# Substitutions at the interface of a minibinder and a DUF222 protein

The starting design was an 83-residue, three-helix minibinder set against a DUF222 domain-containing protein from Actinomycetota. All structures and binding outcomes described here were predicted by computation, and none came from an assay.

Target sequence: MSTLLGIYLQDHHAAAMAGTRLARRAASRIDDGKSELATIATEIADDLGTLERLMKHLDVGRNRLKDAAALAGETIARLKPNGRLSERSPLSEVLELETLVVGITGKEALWRSLCTVPAVSTAEIDRLIARAQDQRRRVETLREAAARRCFAGTS

Starting design: MSDDDRRRRRREQDEALEELIEHVGEIVDYLREQGIDPDEIDEFAPEAAEVIRMALDADSPEGREEAADRFLEIVERYDRRLS

Structure prediction before any mutation:
Amino acid sequence: MSTLLGIYLQDHHAAAMAGTRLARRAASRIDDGKSELATIATEIADDLGTLERLMKHLDVGRNRLKDAAALAGETIARLKPNGRLSERSPLSEVLELETLVVGITGKEALWRSLCTVPAVSTAEIDRLIARAQDQRRRVETLREAAARRCFAGTS
Amino acid sequence: MSDDDRRRRRREQDEALEELIEHVGEIVDYLREQGIDPDEIDEFAPEAAEVIRMALDADSPEGREEAADRFLEIVERYDRRLS
């Protein structure tokens, strides 16, 4: 299927798969705010399921190629020389949370775009928008704390 | 560095490489299912390997992100052929 809406949803689905994986990793690796991140990661996984349900309702199948590529790209981005996956570096924490903030912002844009689609419930979409806005605020608070820890003493 | 830290790092790298091989395999399987010429699919493997080498040689997170972006561009080229 290659309608413009179908392409848009498929692109967002691939990004959401990578974002869900990132959120789970952040929750497992970042100690400060771990409980909050775990809750957010669960919410993000639930939102992926909501997107999949909406796509099914709209008769849009996922793009398996884009999905696999997004997951591969995410894995490529975290390879390290000498086999070292991220130490718990303060900079790694800032960058992971920043990437997560960007992803949640994209998800909000997706929901706002779906407001224009007559087949999608306005009440449901309004709740999803508010949920994304709340997620972004919560992650941004953690990102700012991580930035303070990372850049303390910078001269 | 302790033996436990060394063993953990090796497992984490092995897991990442296994995940990557799995995702590359999913792409190959999908292209084959869609009827892409086997000779073109055979070209994908060396392109993927070069990008993975770029990522492993990179000295910075920015370099690895560039490699990931290059990988997505390669796959997008095949996606356009299927559209």

The binder's first and third helices lay along a largely hydrophobic helical stretch of the target. Binder I27, Y30, L31 and V75 gathered around target L65, while binder L20 and F71 covered target A72 and I76. Farther along, binder L17, L56 and R64 enclosed target L79. At the margins, binder E19 formed salt bridges with target R21 and R78, binder E33 with target R64, and binder D79 with target K66.

## Trial 1: L56->A

The L56->A variant was predicted to be a far weaker binder than the starting design, which remained the parent sequence. L56, in the binder's second helix, had rested against target L79, and with alanine no reliable complex emerged. A methyl group was probably too short to cover that leucine.

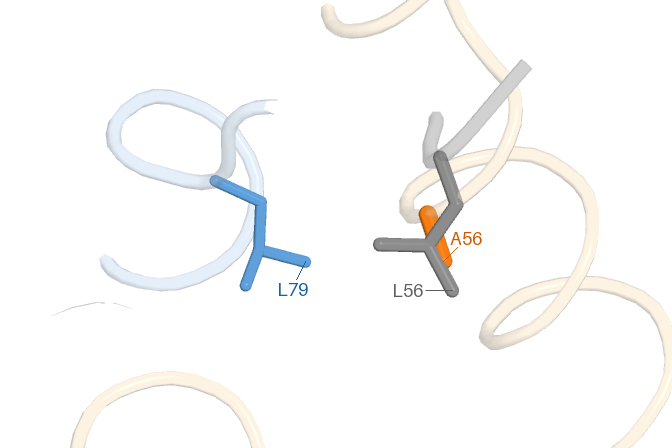
L56->A beside target L79, with the old side chain in gray, the new in orange and target residues in blue. Here and below, any dashes link polar atoms that lie close in one sampled model; the description keeps to bonds found in a majority of the models.

## Trial 2: I27->T + D79->W

I27->T + D79->W was likely a large setback. Binder I27 had contacted target L65, A68 and A69, while binder D79 had engaged target N63, L65 and K66. The variant could not be placed with confidence, and the effect of a polar threonine could not be separated from that of a bulky tryptophan.

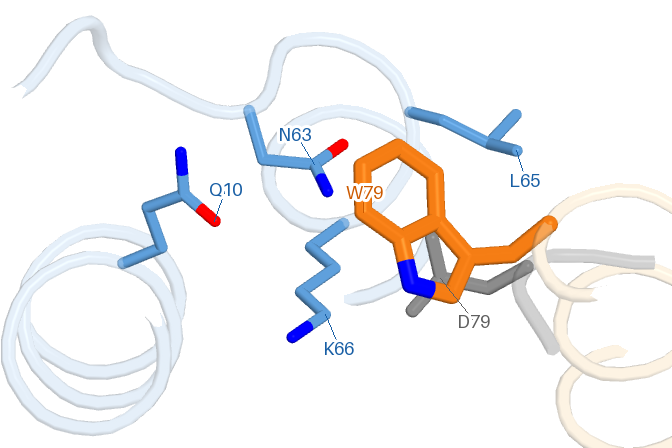
D79->W with target Q10, N63, L65 and K66.

## Trial 3: Y30->P + L72->K

The Y30->P + L72->K variant was expected to bind far less tightly than the parent sequence. Binder Y30 had lain against target R64 and L65, and binder L72 against target A69, but the variant found no dependable binding mode. Proline may have distorted the first helix, lysine may have brought charge onto a nonpolar surface, or both.

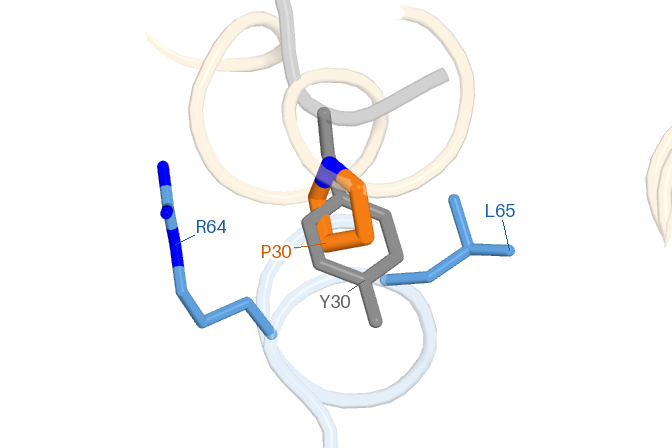
Y30->P overlaid on the earlier design's pose, near target R64 and L65.

## Trial 4: R9->A

The R9->A variant was modelled as a stronger binder and became the parent sequence. In the first helix, R9 had only grazed target G83, whereas A9 settled against target L85, and binder M1 gained contact with target S86. Removing a long, positive side chain may have eased the approach to this target loop, which carried the basic K80 and R84.

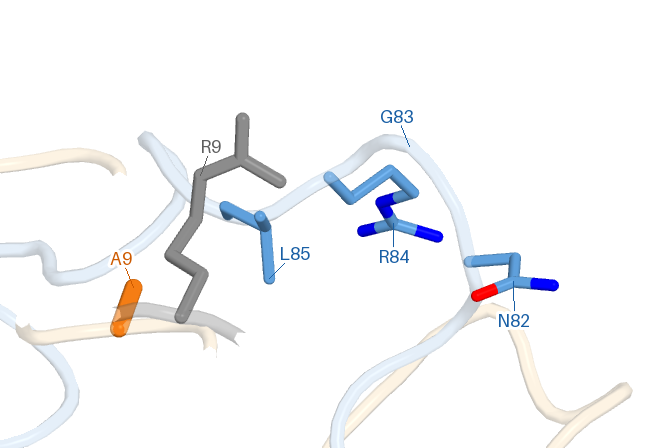
R9->A beside target N82, G83, R84 and L85.

## Trial 5: Y78->R

Y78->R was likely a major setback. Binder Y78 had only brushed target L65, yet the arginine variant yielded no trustworthy complex. So slight a contact did not explain the loss, although the ring might have supported the binder's own fold.

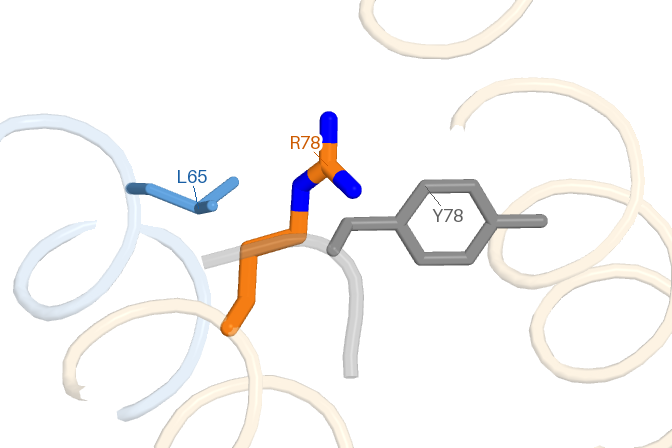
Y78->R overlaid on the earlier design's pose, near target L65.

## Trial 6: I52->S

The I52->S variant was expected to bind much less tightly than the parent sequence. Both residues, in the second helix, scarcely reached target L79, and binder E12 even gained a salt bridge with target R29. The contacts left the result unexplained; small, polar serine perhaps loosened the packing between the binder's helices.

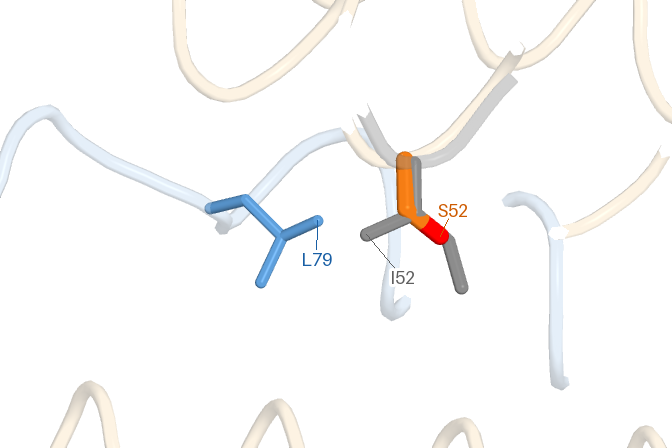
I52->S beside target L79.

## Trial 7: A67->L

The A67->L variant was about equal to the parent sequence in predicted binding and was not retained. Leucine, like alanine, only skimmed target I76 from the third helix, so its bulk apparently added little. Elsewhere, binder A9 and Q13 gained contacts with target S86 and L85, while packing on target K80 and salt bridges to target R25 and R84 disappeared.

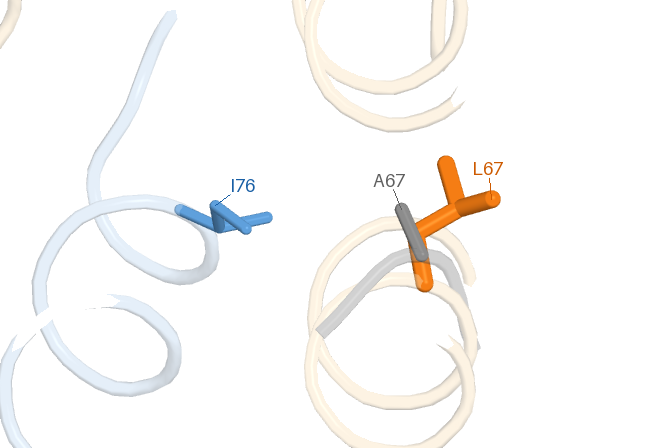
A67->L beside target I76.

## Trial 8: A9->L + Q13->I

A9->L + Q13->I was likely a large step backward. Binder L9 kept contact with target L85 and added K80. Binder I13 also touched target K80, but its side chain could not supply the hydrogen bond that glutamine had made to that residue's backbone. Binder M1 and E19 lost target S86 and R25, respectively. The missing hydrogen bond or crowding by leucine could have been responsible.

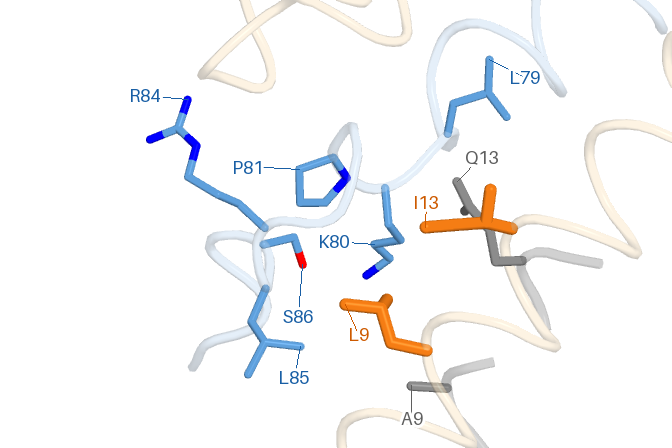
A9->L + Q13->I with target L79, K80, P81, R84, L85 and S86.

## Trial 9: D79->W

The D79->W variant was predicted to bind far less tightly than the parent sequence. Tryptophan spread over target N63, L65 and K66, but aspartate's hydrogen bond to N63 was lost, and binder L31 parted from target L65. The ring seemed to disturb the existing fit, and might have sufficed to cause the loss in trial 2.

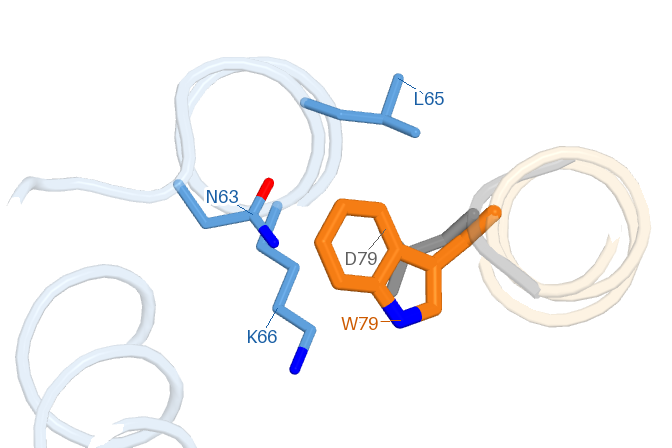
D79->W with target N63, L65 and K66.

## Trial 10: L72->I

The L72->I variant was computed to bind much like the parent sequence, which was kept. Either isomer rested on target A69, suggesting that this third-helix site tolerated a change in branching. Elsewhere, binder L56 gained a backbone hydrogen bond with target N82, binder R8 approached the like-charged target R88, and salt bridges to target R25 and R84 lapsed.

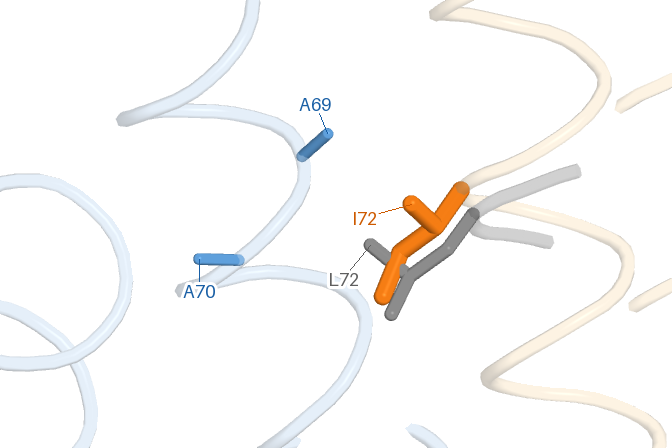
L72->I beside target A69 and A70.

## Trial 11: M1->N

M1->N was likely neutral and was not carried forward. The binder's terminal methionine had touched target L85 and S86, whereas asparagine held no lasting contact. That packing appeared dispensable, or was offset by shifts such as binder Q13 reaching target L85.

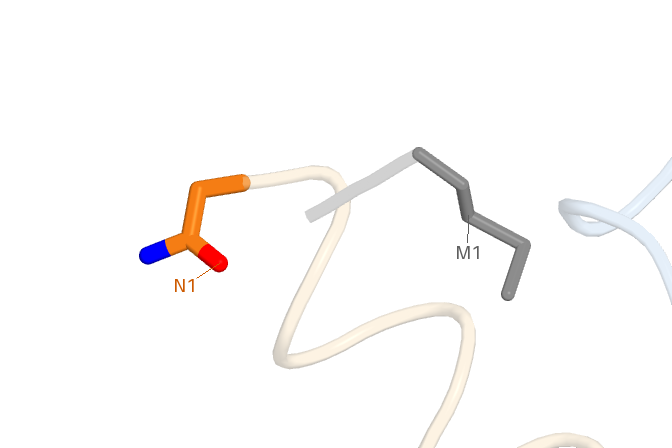
M1->N with the old binder overlaid on the new pose and no target residue near enough to draw.

## Trial 12: H23->F + I52->T

The H23->F + I52->T variant was expected to bind more tightly, and both substitutions entered the parent sequence. In the first helix, F23 kept histidine's contacts with target L71 and A72 and added target R21, while binder T52 stayed marginal to target L79. Binder V51 gained target I76, binder A9 gained target S86, and binder Q13 shifted its packing from target K80 to L85. A nonpolar ring plausibly suited the leucine and alanine beneath it, but neither substitution was tested alone.

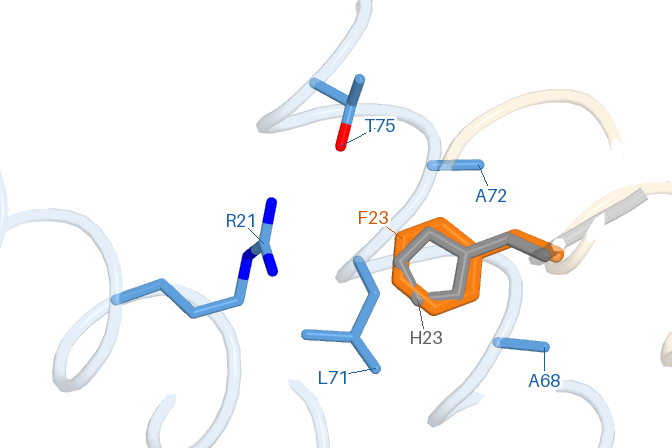
H23->F with target R21, A68, L71, A72 and T75.

## Trial 13: E33->S + D59->H

The E33->S + D59->H variant was predicted to be a weaker binder than the parent sequence. Binder E33 had paired with target R64, and D59, in a binder loop, had held target R84 through a salt bridge and a backbone hydrogen bond. Neither replacement maintained contact, suggesting that at least one of these charge pairs mattered.

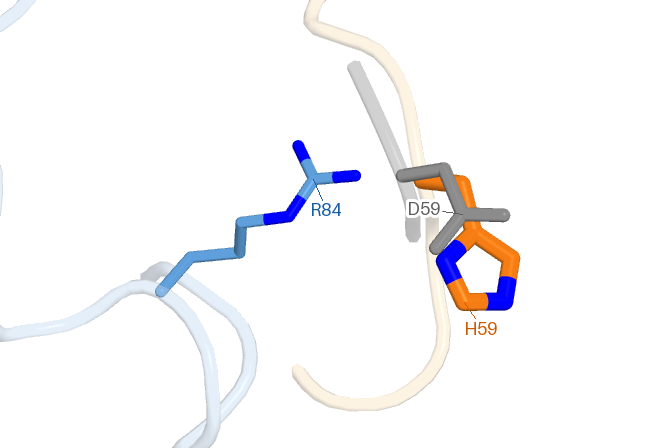
D59->H beside target R84.

## Trial 14: T52->V

T52->V was likely a wash, and threonine stayed. Both residues barely met target L79, and new contacts of binder R10 with target L85 and binder E12 with target R29 brought no evident benefit. Isoleucine, threonine and valine all branch at the beta carbon, unlike serine, so shape may have mattered more here than polarity.

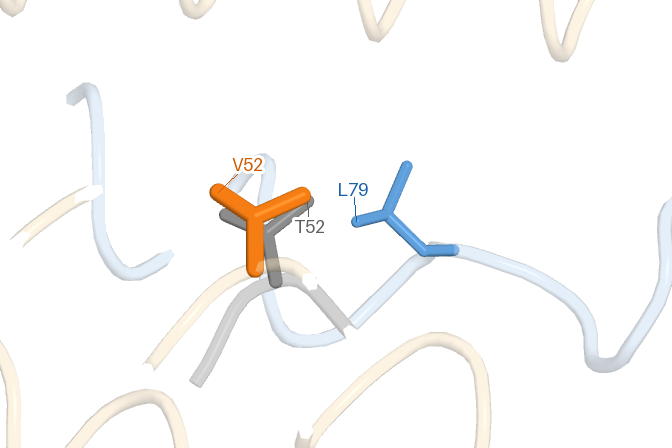
T52->V beside target L79.

## Trial 15: L56->A

The L56->A variant, now made from the updated parent sequence, was expected to bind far less tightly. Removing the leucine that covered target L79 again left no credible arrangement on the target. The intervening substitutions had apparently not relieved the need for it.

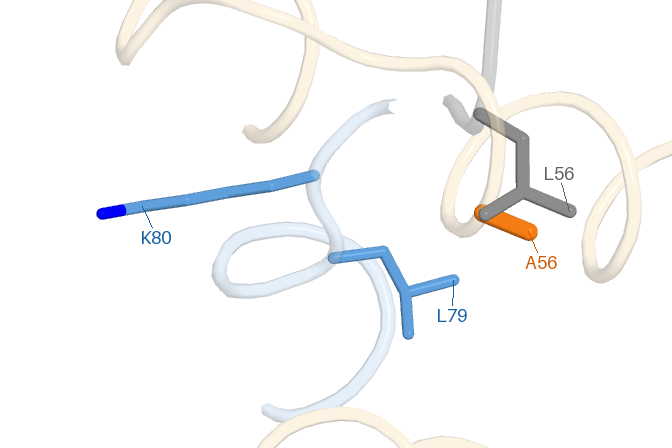
L56->A overlaid on the earlier design's pose, near target L79 and K80.

## Trial 16: F71->M

The F71->M variant was modelled as a weaker binder than the parent sequence. From the third helix, F71 had spanned target A69, A72 and I76, but methionine reached only I76. Binder A9, P61 and R64 also lost packing against target S86, L95 and L79, respectively. A broad, rigid ring probably covered the small alanines better than a flexible chain did.

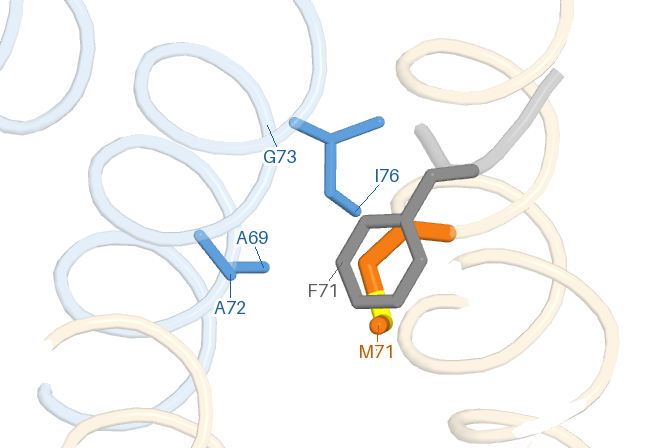
F71->M with target A69, A72, G73 and I76.

## Trial 17: A16->L

A16->L was likely an improvement and was retained. In the first helix, alanine had hardly reached target T75, R78 and L79, whereas leucine lay against all of them and target R25. Binder E12 gained a salt bridge with target R29, and binder P61 and E62 met target L91 and L95. Leucine seemed to fill unused space, outweighing the contacts that binder E19, F23 and A55 lost with target R78, R21 and L79, respectively.

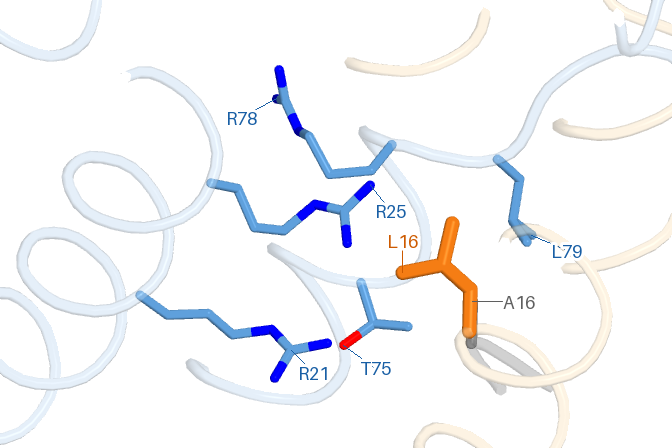
A16->L with target R21, R25, T75, R78 and L79.

## R9->A + A16->L + H23->F + I52->T

The best design combined these substitutions. It was predicted to bind far better than the starting design, with a confidently modelled interface.

Final design: MSDDDRRRARREQDELLEELIEFVGEIVDYLREQGIDPDEIDEFAPEAAEVTRMALDADSPEGREEAADRFLEIVERYDRRLS

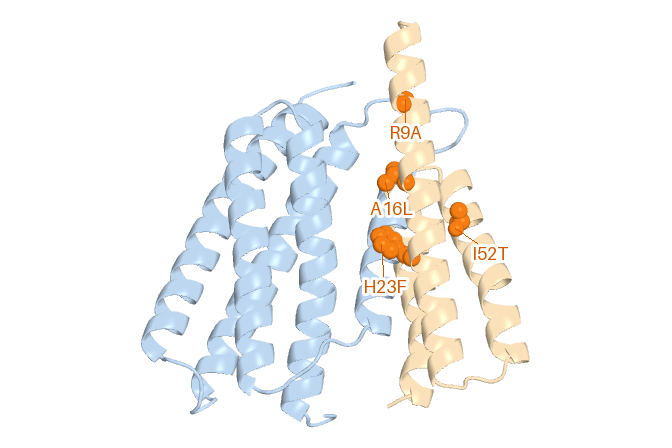
The final complex, with the target in pale blue, the binder in pale orange and the side chains that differ from the start as orange spheres.

The predictions favored hydrophobic cover along the target helix from L65 to L79. The clearest cases were leucine at binder positions 16 and 56, around target L79, and phenylalanine at binder position 71, over target A69, A72 and I76. Binder L17, L20, F23, I27, Y30, L31 and V75 completed this surface, with either leucine or isoleucine at position 72. Around it, the favored binder kept a small alanine at position 9, a hydrogen-bonding glutamine at 13, and acids at 33 and 59, although those at 13, 33 and 59 were changed only in pairs.

The predictions disfavored shortening binder L56, exchanging the F71 ring for methionine, and replacing D79 with tryptophan. They also argued against serine at binder position 52 and arginine at 78, where a branched side chain and a tyrosine, respectively, were preferred despite scarcely touching the target.